# Side-chain replacements in a minibinder against a Curtobacterium nucleotidyl transferase domain protein

The target is a polymerase nucleotidyl transferase domain-containing protein from Curtobacterium.

Target sequence: MQLVTPLATLLGPTQADALRVLARTDAGMTGRQVARVAGAAQHTGIKRALDKLEQAGLVRVDRGLQHSAYRVNREHLLWPAVELGLGAGDELERRIGDFVESVDAGVLSVSVFGSVARGTATPTSDLDLLVVFDAVVDTDVVVRLGDLVRRWTGNDCQVFDVTRADLRRFVAEGDPLVGSWRDEARTVFGEEIRTFI

Starting binder sequence: GKERAEELLNEVIEEQKKKFEKVLKIVEEKGDKKKAEQLKDDFEEVKDDVTKHAMEKWDKGAKSPEEVKEYAEDQFDEWMVFDEYL

Folding the sequences together gives this model.
Amino acid sequence: MQLVTPLATLLGPTQADALRVLARTDAGMTGRQVARVAGAAQHTGIKRALDKLEQAGLVRVDRGLQHSAYRVNREHLLWPAVELGLGAGDELERRIGDFVESVDAGVLSVSVFGSVARGTATPTSDLDLLVVFDAVVDTDVVVRLGDLVRRWTGNDCQVFDVTRADLRRFVAEGDPLVGSWRDEARTVFGEEIRTFI
Amino acid sequence: GKERAEELLNEVIEEQKKKFEKVLKIVEEKGDKKKAEQLKDDFEEVKDDVTKHAMEKWDKGAKSPEEVKEYAEDQFDEWMVFDEYL
């Protein structure tokens, strides 16, 4: 699964990017605007994606006498599937939080780091989680969390489990991971990770 | 008339074809076979699309042949950004 752009798991990456960009507005966009906001390497790549989406009826084009304007078709029978795909990253984070809350095992904070947090992940990349426990690591919770992420995404989950005391030690020792976490980590449950580092 | 609109459209296409040939030569001289193939495919696709929709604009009641020309120029400018291949 592509954890950065989950809809790209089901569609071509460029089609997923076009839908992500167009879904943010009802006002319509020119093809140039779509290519720019999506960060396309070539404008014609976005053109091909938009043409395929129009042929499928997921995108409408107004080619009137003035200019072309592209819009998503929210009435499409498959639009709910597209919307689920666009929101799958948020759903993953919600499920992680719900699990951690439900087990009530002294977890203070969960953060994403690594390639997913940087936006450079590939479909085979791991999900890297920093999990902060108050006093004692609960290894059963760590194993169960990794297993759930594997079931939900098809990707391996690398859990870096630490206590509050461990983090204080890493900071004191100048561990390179602390710098990486400060720069790129994104907290998805509990207290923001930078309060510990 | 329609014949004049077709003439103006063909003039736009020929201008773009000259630009395409210049850029293709540079890409081929660099030895980048993947970019050269991509540029050829991209140009052909944009050209065919512009040709189709420019004549549909005439058929749907363009006010003058010059509207067909302007549409075609705008569509090439929108979709065919030659610097992306260099």
């Amino acid at each position: 699964m592509q954890l950065v752009t989950p809809l790209a798991t089901l569609l071509g990456p460029t089609q997923a990017d076009a839908l992500r960009v167009l879904a943010r507005t009802d006002a319509g966009m020119t093809g140039r605007q779509v290519a720019r906001v999506a960060g396309a390497a070539q404008h014609t790549g976005i053109k091909r994606a938009l043409d395929k989406l129009e042929q499928a009826g997921l995108v409408r084009v107004d080619r009137g006498l003035q200019h072309s304007a592209y819009r998503v078709n929210r009435e499409h029978l498959l639009w709910p599937a597209v919307e689920l795909g666009l929101g799958a990253g948020d759903e993953l984070e919600r499920r992680i939080g719900d699990f951690v809350e439900s087990v009530d095992a002294g977890v203070l904070s969960v953060s994403v780091f690594g390639s997913v947090a940087r936006g450079t992940a590939t479909p085979t990349s791991d999900l890297d989680l920093l999990v902060v426990f108050d006093a004692v690591v609960d290894t059963d919770v760590v194993v169960r969390l990794g297993d759930l992420v594997r079931r939900w995404t098809g990707n391996d989950c690398q859990v870096f489990d630490v206590t509050r005391a461990d983090l204080r030690r890493f900071v004191a020792e100048g561990d390179p991971l602390v710098g990486s976490w400060r720069d790129e980590a994104r907290t998805v449950f509990g207290e923001e990770i930078r309060t510990f580092i | 008339g329609k014949e004049r609109a077709e003439e103006l459209l063909n003039e736009v296409i020929e201008e773009q074809k000259k630009k395409f040939e210049k850029v293709l030569k540079i890409v081929e001289e660099k030895g980048d076979k993947k970019k050269a193939e991509q540029l050829k495919d991209d140009f052909e696709e944009v050209k065919d699309d512009v040709t189709k929709h420019a004549m549909e604009k005439w058929d749907k009641g363009a006010k003058s042949p010059e509207e067909v020309k302007e549409y075609a120029e705008d569509q090439f400018d929108e979709w065919m950004v030659f610097d992306e291949y260099l």

All structures and binding outcomes here come from computation, and none from measurement.

## H53→D/Y71→F

In the starting design, which serves as the first lead, H53 on the binder's second helix rests against target R63, while Y71 on its third helix only grazes that arginine. Per the model, H53→D/Y71→F probably lowers affinity for the target.

The variant cannot be placed reliably on the target, so its contacts are unknown and neither replacement can be blamed alone. Both are dropped.

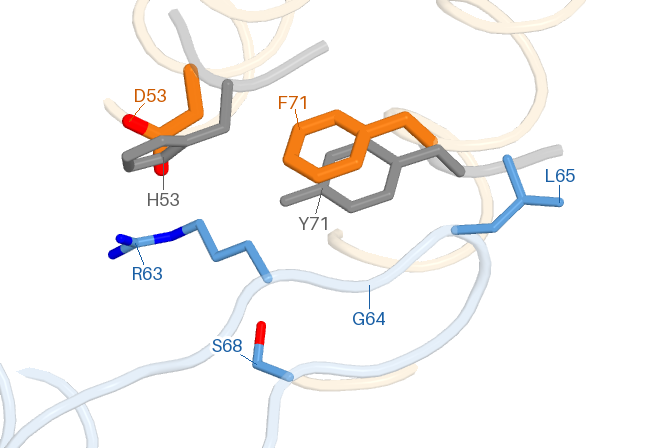
H53→D/Y71→F, with old side chains in gray, new ones in orange, and target R63, G64, L65 and S68 in blue. Throughout, dashed lines are the polar contacts of just the one model drawn; the text counts only contacts that most of the models share.

## H53→Q

This variant changes only the binder histidine that lies against target R63. Carrying H53→Q, the binder is predicted to interact with the target more weakly than the current lead does.

Again no dependable binding geometry emerges. A flat imidazole ring may offer arginine a surface that a flexible amide cannot reproduce. H53 stays.

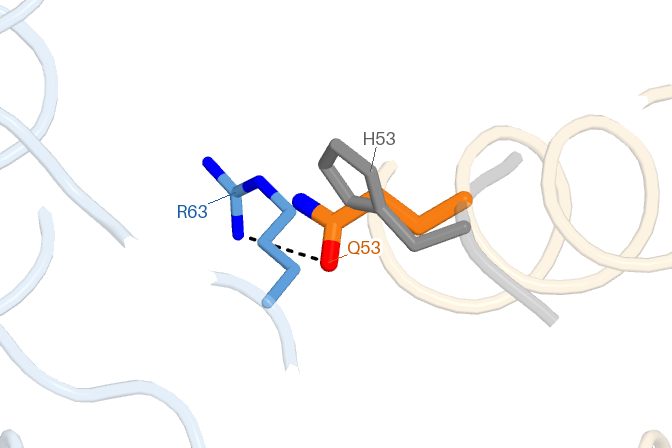
H53→Q beside target R63.

## E78→A

Binder E78, on the third helix, lies against target G31 and R32 and hydrogen-bonds to their backbone. Incorporating E78→A is expected to reduce affinity.

The modelled complex is too uncertain to inspect, but the original contacts suggest a reason. Backbone NH groups at the start of a helix are good partners for a carboxylate, and a methyl group cannot accept their hydrogen bonds. E78 is retained.

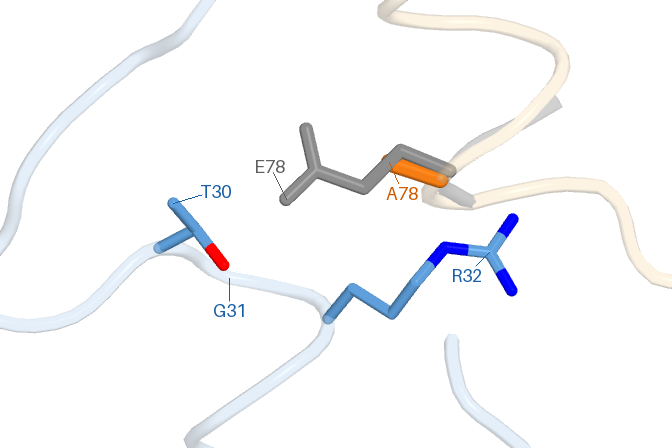
E78→A beside target T30, G31 and R32.

## D49→N

Binder D49, on the second helix, forms a salt bridge with target K47 but also sits near the like charge of target D51. If the binder is given D49→N, it is predicted to bind the target worse.

No trustworthy arrangement of the two chains results. Neutralizing the side chain removes both attraction and repulsion, and with asparagine the loss may outweigh the relief. The starting design remains the current lead.

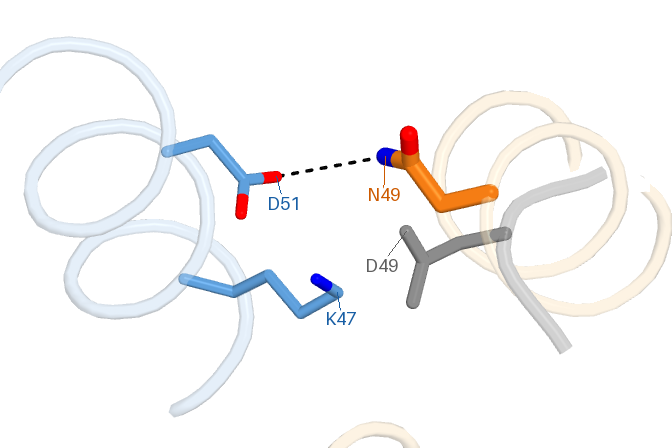
D49→N near target K47 and D51.

## D49→S/E84→D

Serine now replaces the binder aspartate paired with target K47. In the binder's terminal loop, E84, which touches target Q42 and H43 and hydrogen-bonds to the latter, is shortened by a methylene. Per the model, D49→S/E84→D probably boosts affinity, and this variant becomes the current lead.

S49 hydrogen-bonds to target K47, while D84 keeps the bonds to the backbone and side chain of target H43. Binder E45 loses its salt bridge with target R48 and gains contact with target T44. Serine may be small enough to engage the lysine comfortably without repelling target D51, although either replacement could account for the gain.

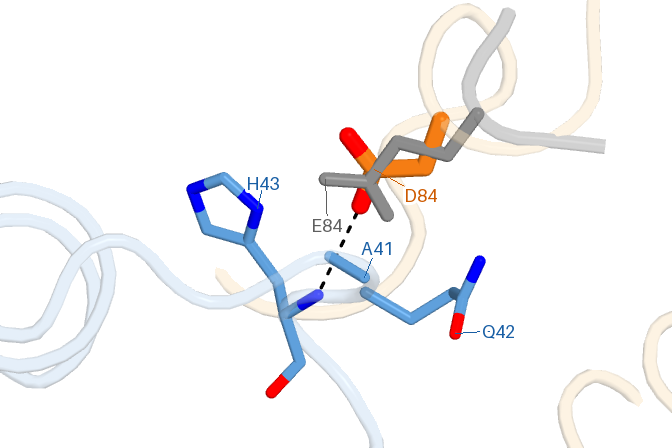
E84→D beside target A41, Q42 and H43.

## E45→Y

In the current lead, E45 on the second helix touches target T44 and R48 and pairs with target K47, close to the negative charge of target D51. Carrying E45→Y, the binder forms a far stronger predicted interaction, and the replacement is carried forward.

Y45 lies against target K47 and R48 and hydrogen-bonds to D51. Tyrosine plausibly suits this patch of mixed charge because its ring can cover the long basic side chains, while its hydroxyl turns a repelling acid into a partner.

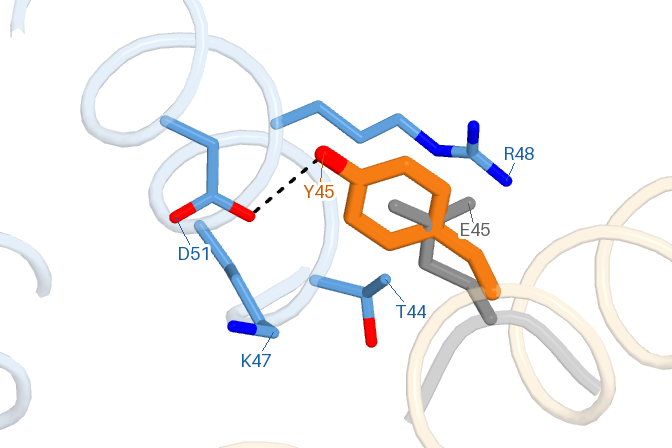
E45→Y among target T44, K47, R48 and D51.

## E67→Q/D74→P

On the binder's third helix, E67 and D74 contact the target loop residues L65 and Q66, respectively. Incorporating E67→Q/D74→P is expected to leave affinity about the same, so the current lead stands.

Q67 only brushes target L65, P74 still meets target Q66, and binder K57 gains a hydrogen bond to the backbone of target R63. Neither acid appears essential. Proline usually strains a helix, and the contacts do not explain its tolerance here.

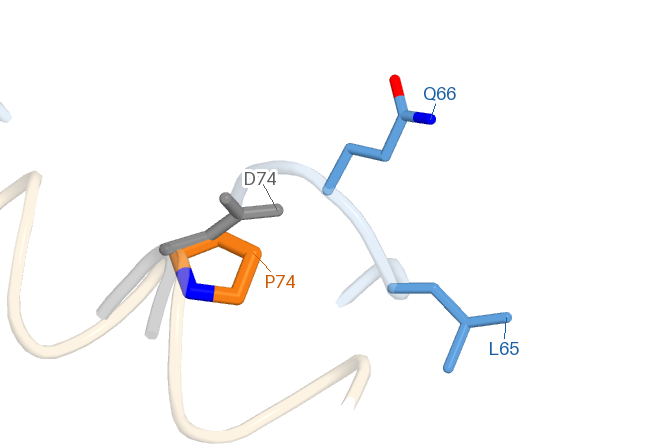
D74→P beside target L65 and Q66.

## E67→D

Here the binder glutamate touching target L65 is shortened but keeps its charge. Given E67→D, the binder is predicted to bind much as before.

D67 makes no persistent contact with the target, which suggests that the glutamate's contact with the leucine contributes little. The replacement is not adopted.

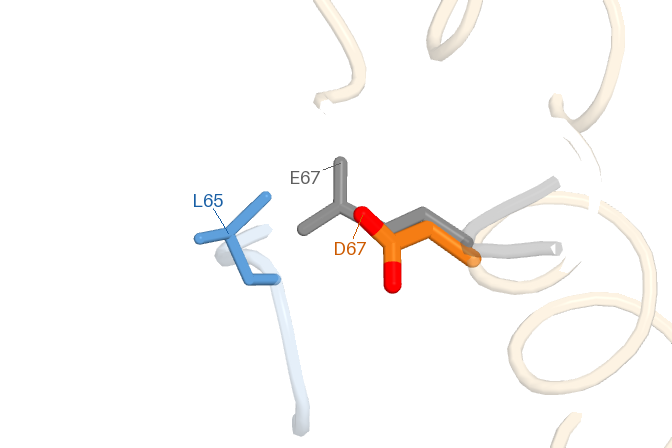
E67→D near target L65.

## H53→W/W79→Y

Binder H53 meets target R63, while W79 on the third helix nestles among target G31, H43, I46, K47, L50 and Y70, its backbone bonded to target T44. Per the model, H53→W/W79→Y probably lowers affinity sharply.

W53 still lies against target R63. Y79 hydrogen-bonds to target Y70 and remains bonded to T44, but loses contact with H43, I46 and L50. Poorer nonpolar packing, a buried hydroxyl or excess bulk at binder position 53 could each contribute, and the pair cannot separate them. Neither replacement is kept.

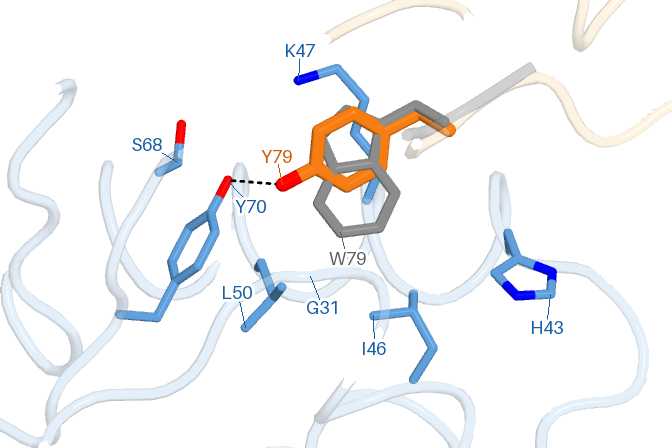
W79→Y among target G31, H43, I46, K47, L50 and Y70.

## K57→T/E78→Y

Binder K57, on the second helix, skims target R63, G64 and L65, while binder E78 hydrogen-bonds to the backbone of target G31. Carrying K57→T/E78→Y, the binder forms a weaker modelled interaction than the current lead, which is retained.

T57 settles against target R63. Y78 touches target G31 and R32 without the glutamate's hydrogen bonds, and binder D77 loses its backbone bond to R32. Binder Y45 and S49 also lose interactions with target K47, although new bonds form elsewhere. The missing carboxylate is a plausible cause, in keeping with E78→A.

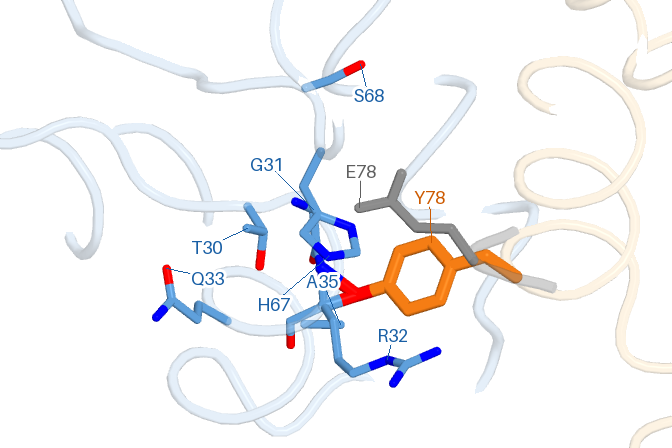
E78→Y near target T30, G31, R32, H67 and S68.

## D42→Q

Binder D42, on the second helix, touches target T44 and forms a salt bridge with target R48. Incorporating D42→Q is predicted to reduce affinity greatly.

The glutamine hydrogen-bonds to target T44, but the salt bridge disappears. So do the backbone bonds from binder D41 to target R48 and from binder W79 to target T44, along with the contact of binder V46 with that threonine. The charge pair therefore seems to hold neighboring contacts in register. D42 stays.

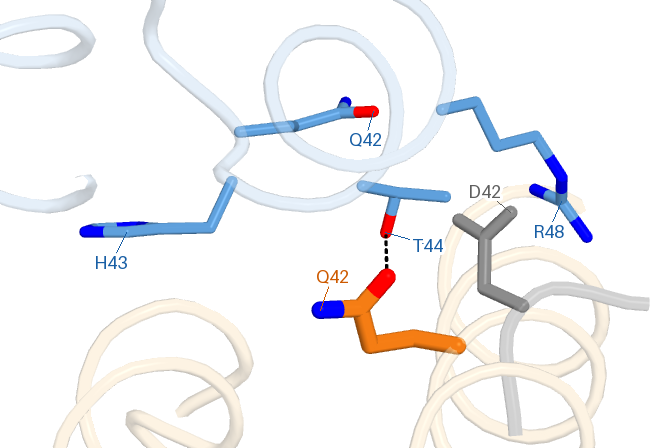
Binder D42→Q beside target Q42, H43, T44 and R48.

## Q75→Y

Binder Q75, on the third helix, makes only glancing contact with target S68. If the binder is given Q75→Y, it is expected to bind about equally well.

Y75 reaches target K47, lying against it and forming a hydrogen bond. That lysine already has several binder partners, so another may add little. The current lead is unchanged.

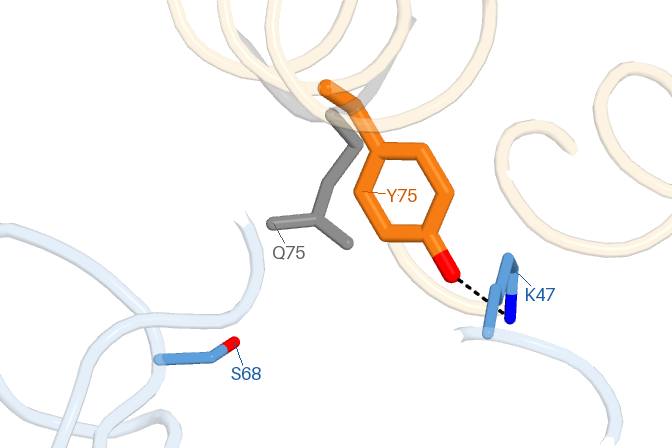
Q75→Y near target K47 and S68.

## D41→Q/S49→E

On the binder's second helix, D41 bonds through its backbone to target R48, and S49 hydrogen-bonds to target K47. Per the model, D41→Q/S49→E probably lowers affinity, and both replacements are set aside.

Q41 preserves the backbone bond. E49 touches target K47 without a hydrogen bond and brings negative charge back near target D51. Position 49 is thus the likelier source of the loss, though it is not tested alone here.

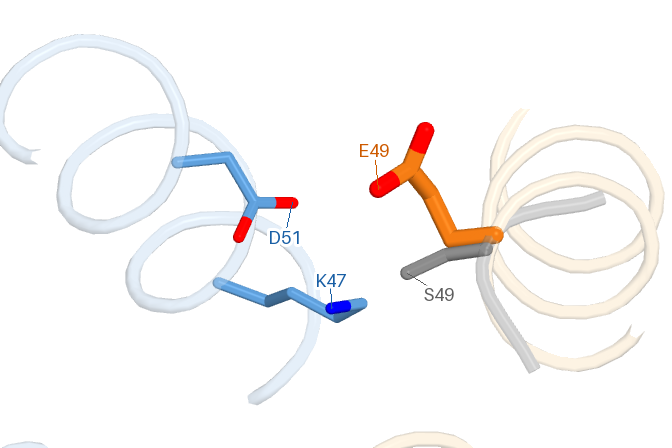
S49→E near target K47 and D51.

## K57→F/Y71→F

Binder K57 and Y71 both lie just within reach of target R63 and G64, with K57 also skimming target L65. Carrying K57→F/Y71→F, the binder forms a stronger predicted interaction, and this variant becomes the current lead.

F57 rests on target L65, and F71 on target R63 and G64. Binder V46 gains contact with target K47, binder E70 meets target L65, and binder D74 bonds to the backbone of target Q66. The rings may together give this loop a better nonpolar seat, but neither earns separate credit. Their success also suggests that H53→D was the liability in the first variant.

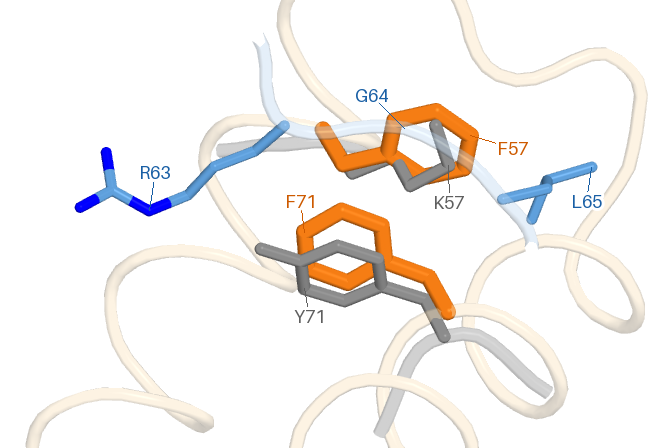
K57→F/Y71→F beside target R63, G64 and L65.

## D74→I/V81→H

Binder D74 now hydrogen-bonds to the backbone of target Q66, while V81 in the binder's terminal loop touches target H43. Incorporating D74→I/V81→H is not expected to alter affinity appreciably.

Each new side chain keeps its neighbor, although I74 cannot form the hydrogen bond. Binder D77 gains a salt bridge with target R32 and binder E70 a bond to target Q66, while binder E78 and W79 lose some hydrogen bonding. Gains and losses may cancel, and the current lead stands.

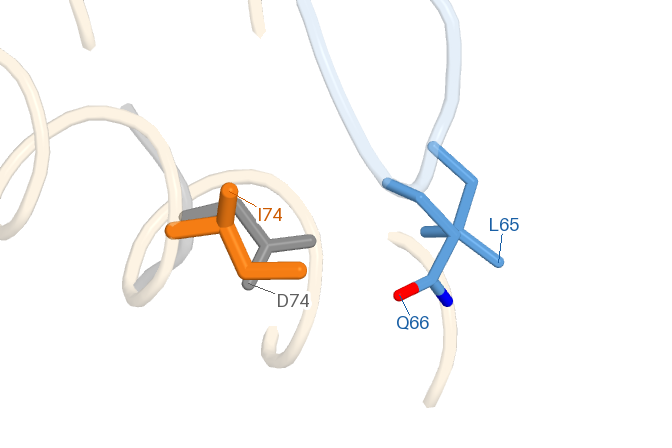
D74→I beside target L65 and Q66.

## D74→L/W79→T

This variant replaces binder D74, the partner of target Q66, together with W79, which fills the site lined by target G31, H43, I46, K47, L50 and Y70. Given D74→L/W79→T, the binder is predicted to bind about as well as the current lead, which is kept.

T79 retains backbone bonding to target T44 and contact with K47, but gives up the rest of the site. L74 spreads across target L65, Q66 and H67, and binder D77 again pairs with target R32. These gains may offset the lost ring, or tryptophan may matter less than its contacts imply. Lost packing alone is therefore a doubtful explanation for H53→W/W79→Y.

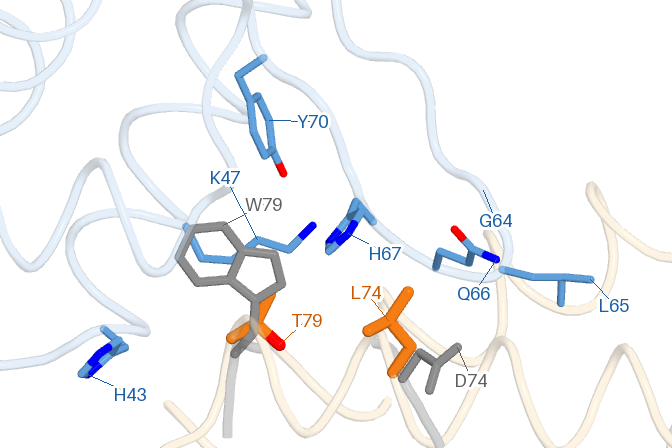
D74→L/W79→T with target H43, K47, L65, Q66, H67 and Y70.

## E78→Y

In the current lead, the E78 side chain hydrogen-bonds to the backbone of target G31 and to both the backbone and side chain of target S68. Per the model, E78→Y alone probably lowers affinity by a large margin.

Y78 merely leans on target R32. The glutamate's bonds vanish, as do those from binder D74 to target Q66 and from binder D77 to target R32. A bulky ring apparently cannot substitute for a carboxylate among these donors, and E78 stays.

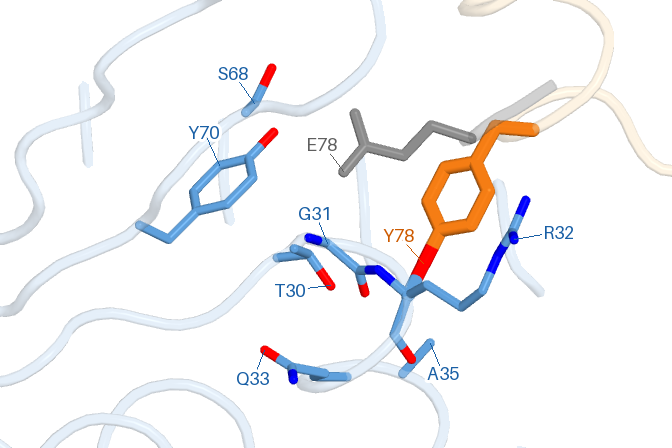
E78→Y near target G31, R32, S68 and Y70.

## D84→Q

Binder D84 touches target Q42 and hydrogen-bonds to the backbone and side chain of target H43. Carrying D84→Q, the binder forms a computed interaction that roughly matches that of the current lead.

Q84 preserves the bonds to target H43 and adds one from its own backbone to target Q42, while bonding around binder E78 rearranges. Hydrogen bonding seems to matter more than charge at this position. The replacement is not adopted.

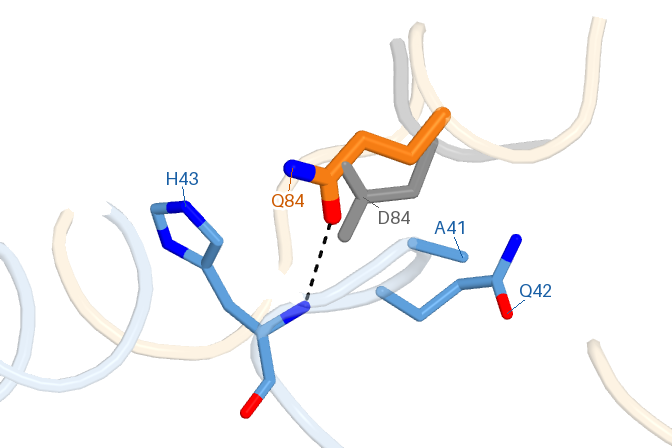
D84→Q beside target A41, Q42 and H43.

## E45→Y/D49→S/K57→F/Y71→F/E84→D

The best design overall combines these replacements. Its interface is modelled with confidence, and it is predicted to bind far better than the starting design.

Final binder sequence: GKERAEELLNEVIEEQKKKFEKVLKIVEEKGDKKKAEQLKDDFEYVKDSVTKHAMEFWDKGAKSPEEVKEFAEDQFDEWMVFDDYL

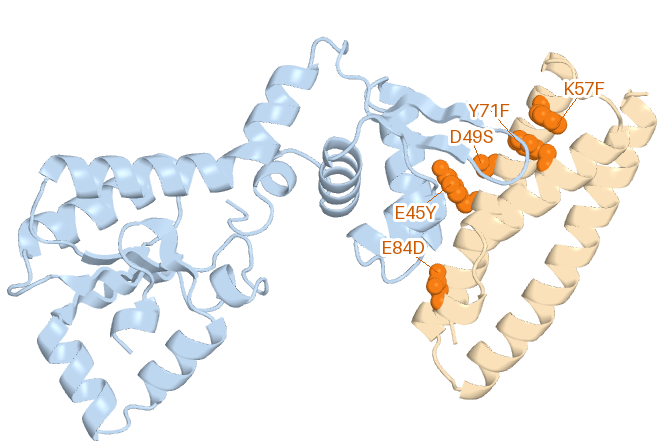
The whole final complex, with the target in pale blue, the binder in pale orange, and side chains that differ from the start as orange spheres.

## What the target wants from a binder

The predictions favor acids at binder positions 42 and 78: an aspartate to pair with target R48, and a glutamate to accept hydrogen bonds from target G31 and S68. Where target K47 and D51 lie together, they favor uncharged hydroxyl-bearing side chains. Tyrosine at binder position 45 gives the clearest individual gain, while serine at 49 is supported only by paired replacements.

Along target R63 to L65, the preferred binder has histidine at 53 and phenylalanines together at 57 and 71. Tryptophan at 79 makes broad contact, although threonine is tolerated alongside leucine at 74. Position 84 accepts an acid or an amide that bonds to target H43, and binder positions 67, 74, 75 and 81 appear permissive.

The predictions argue against giving up the acids at 42 and 78, replacing H53, placing asparagine or probably glutamate at 49, and combining tryptophan at 53 with tyrosine at 79.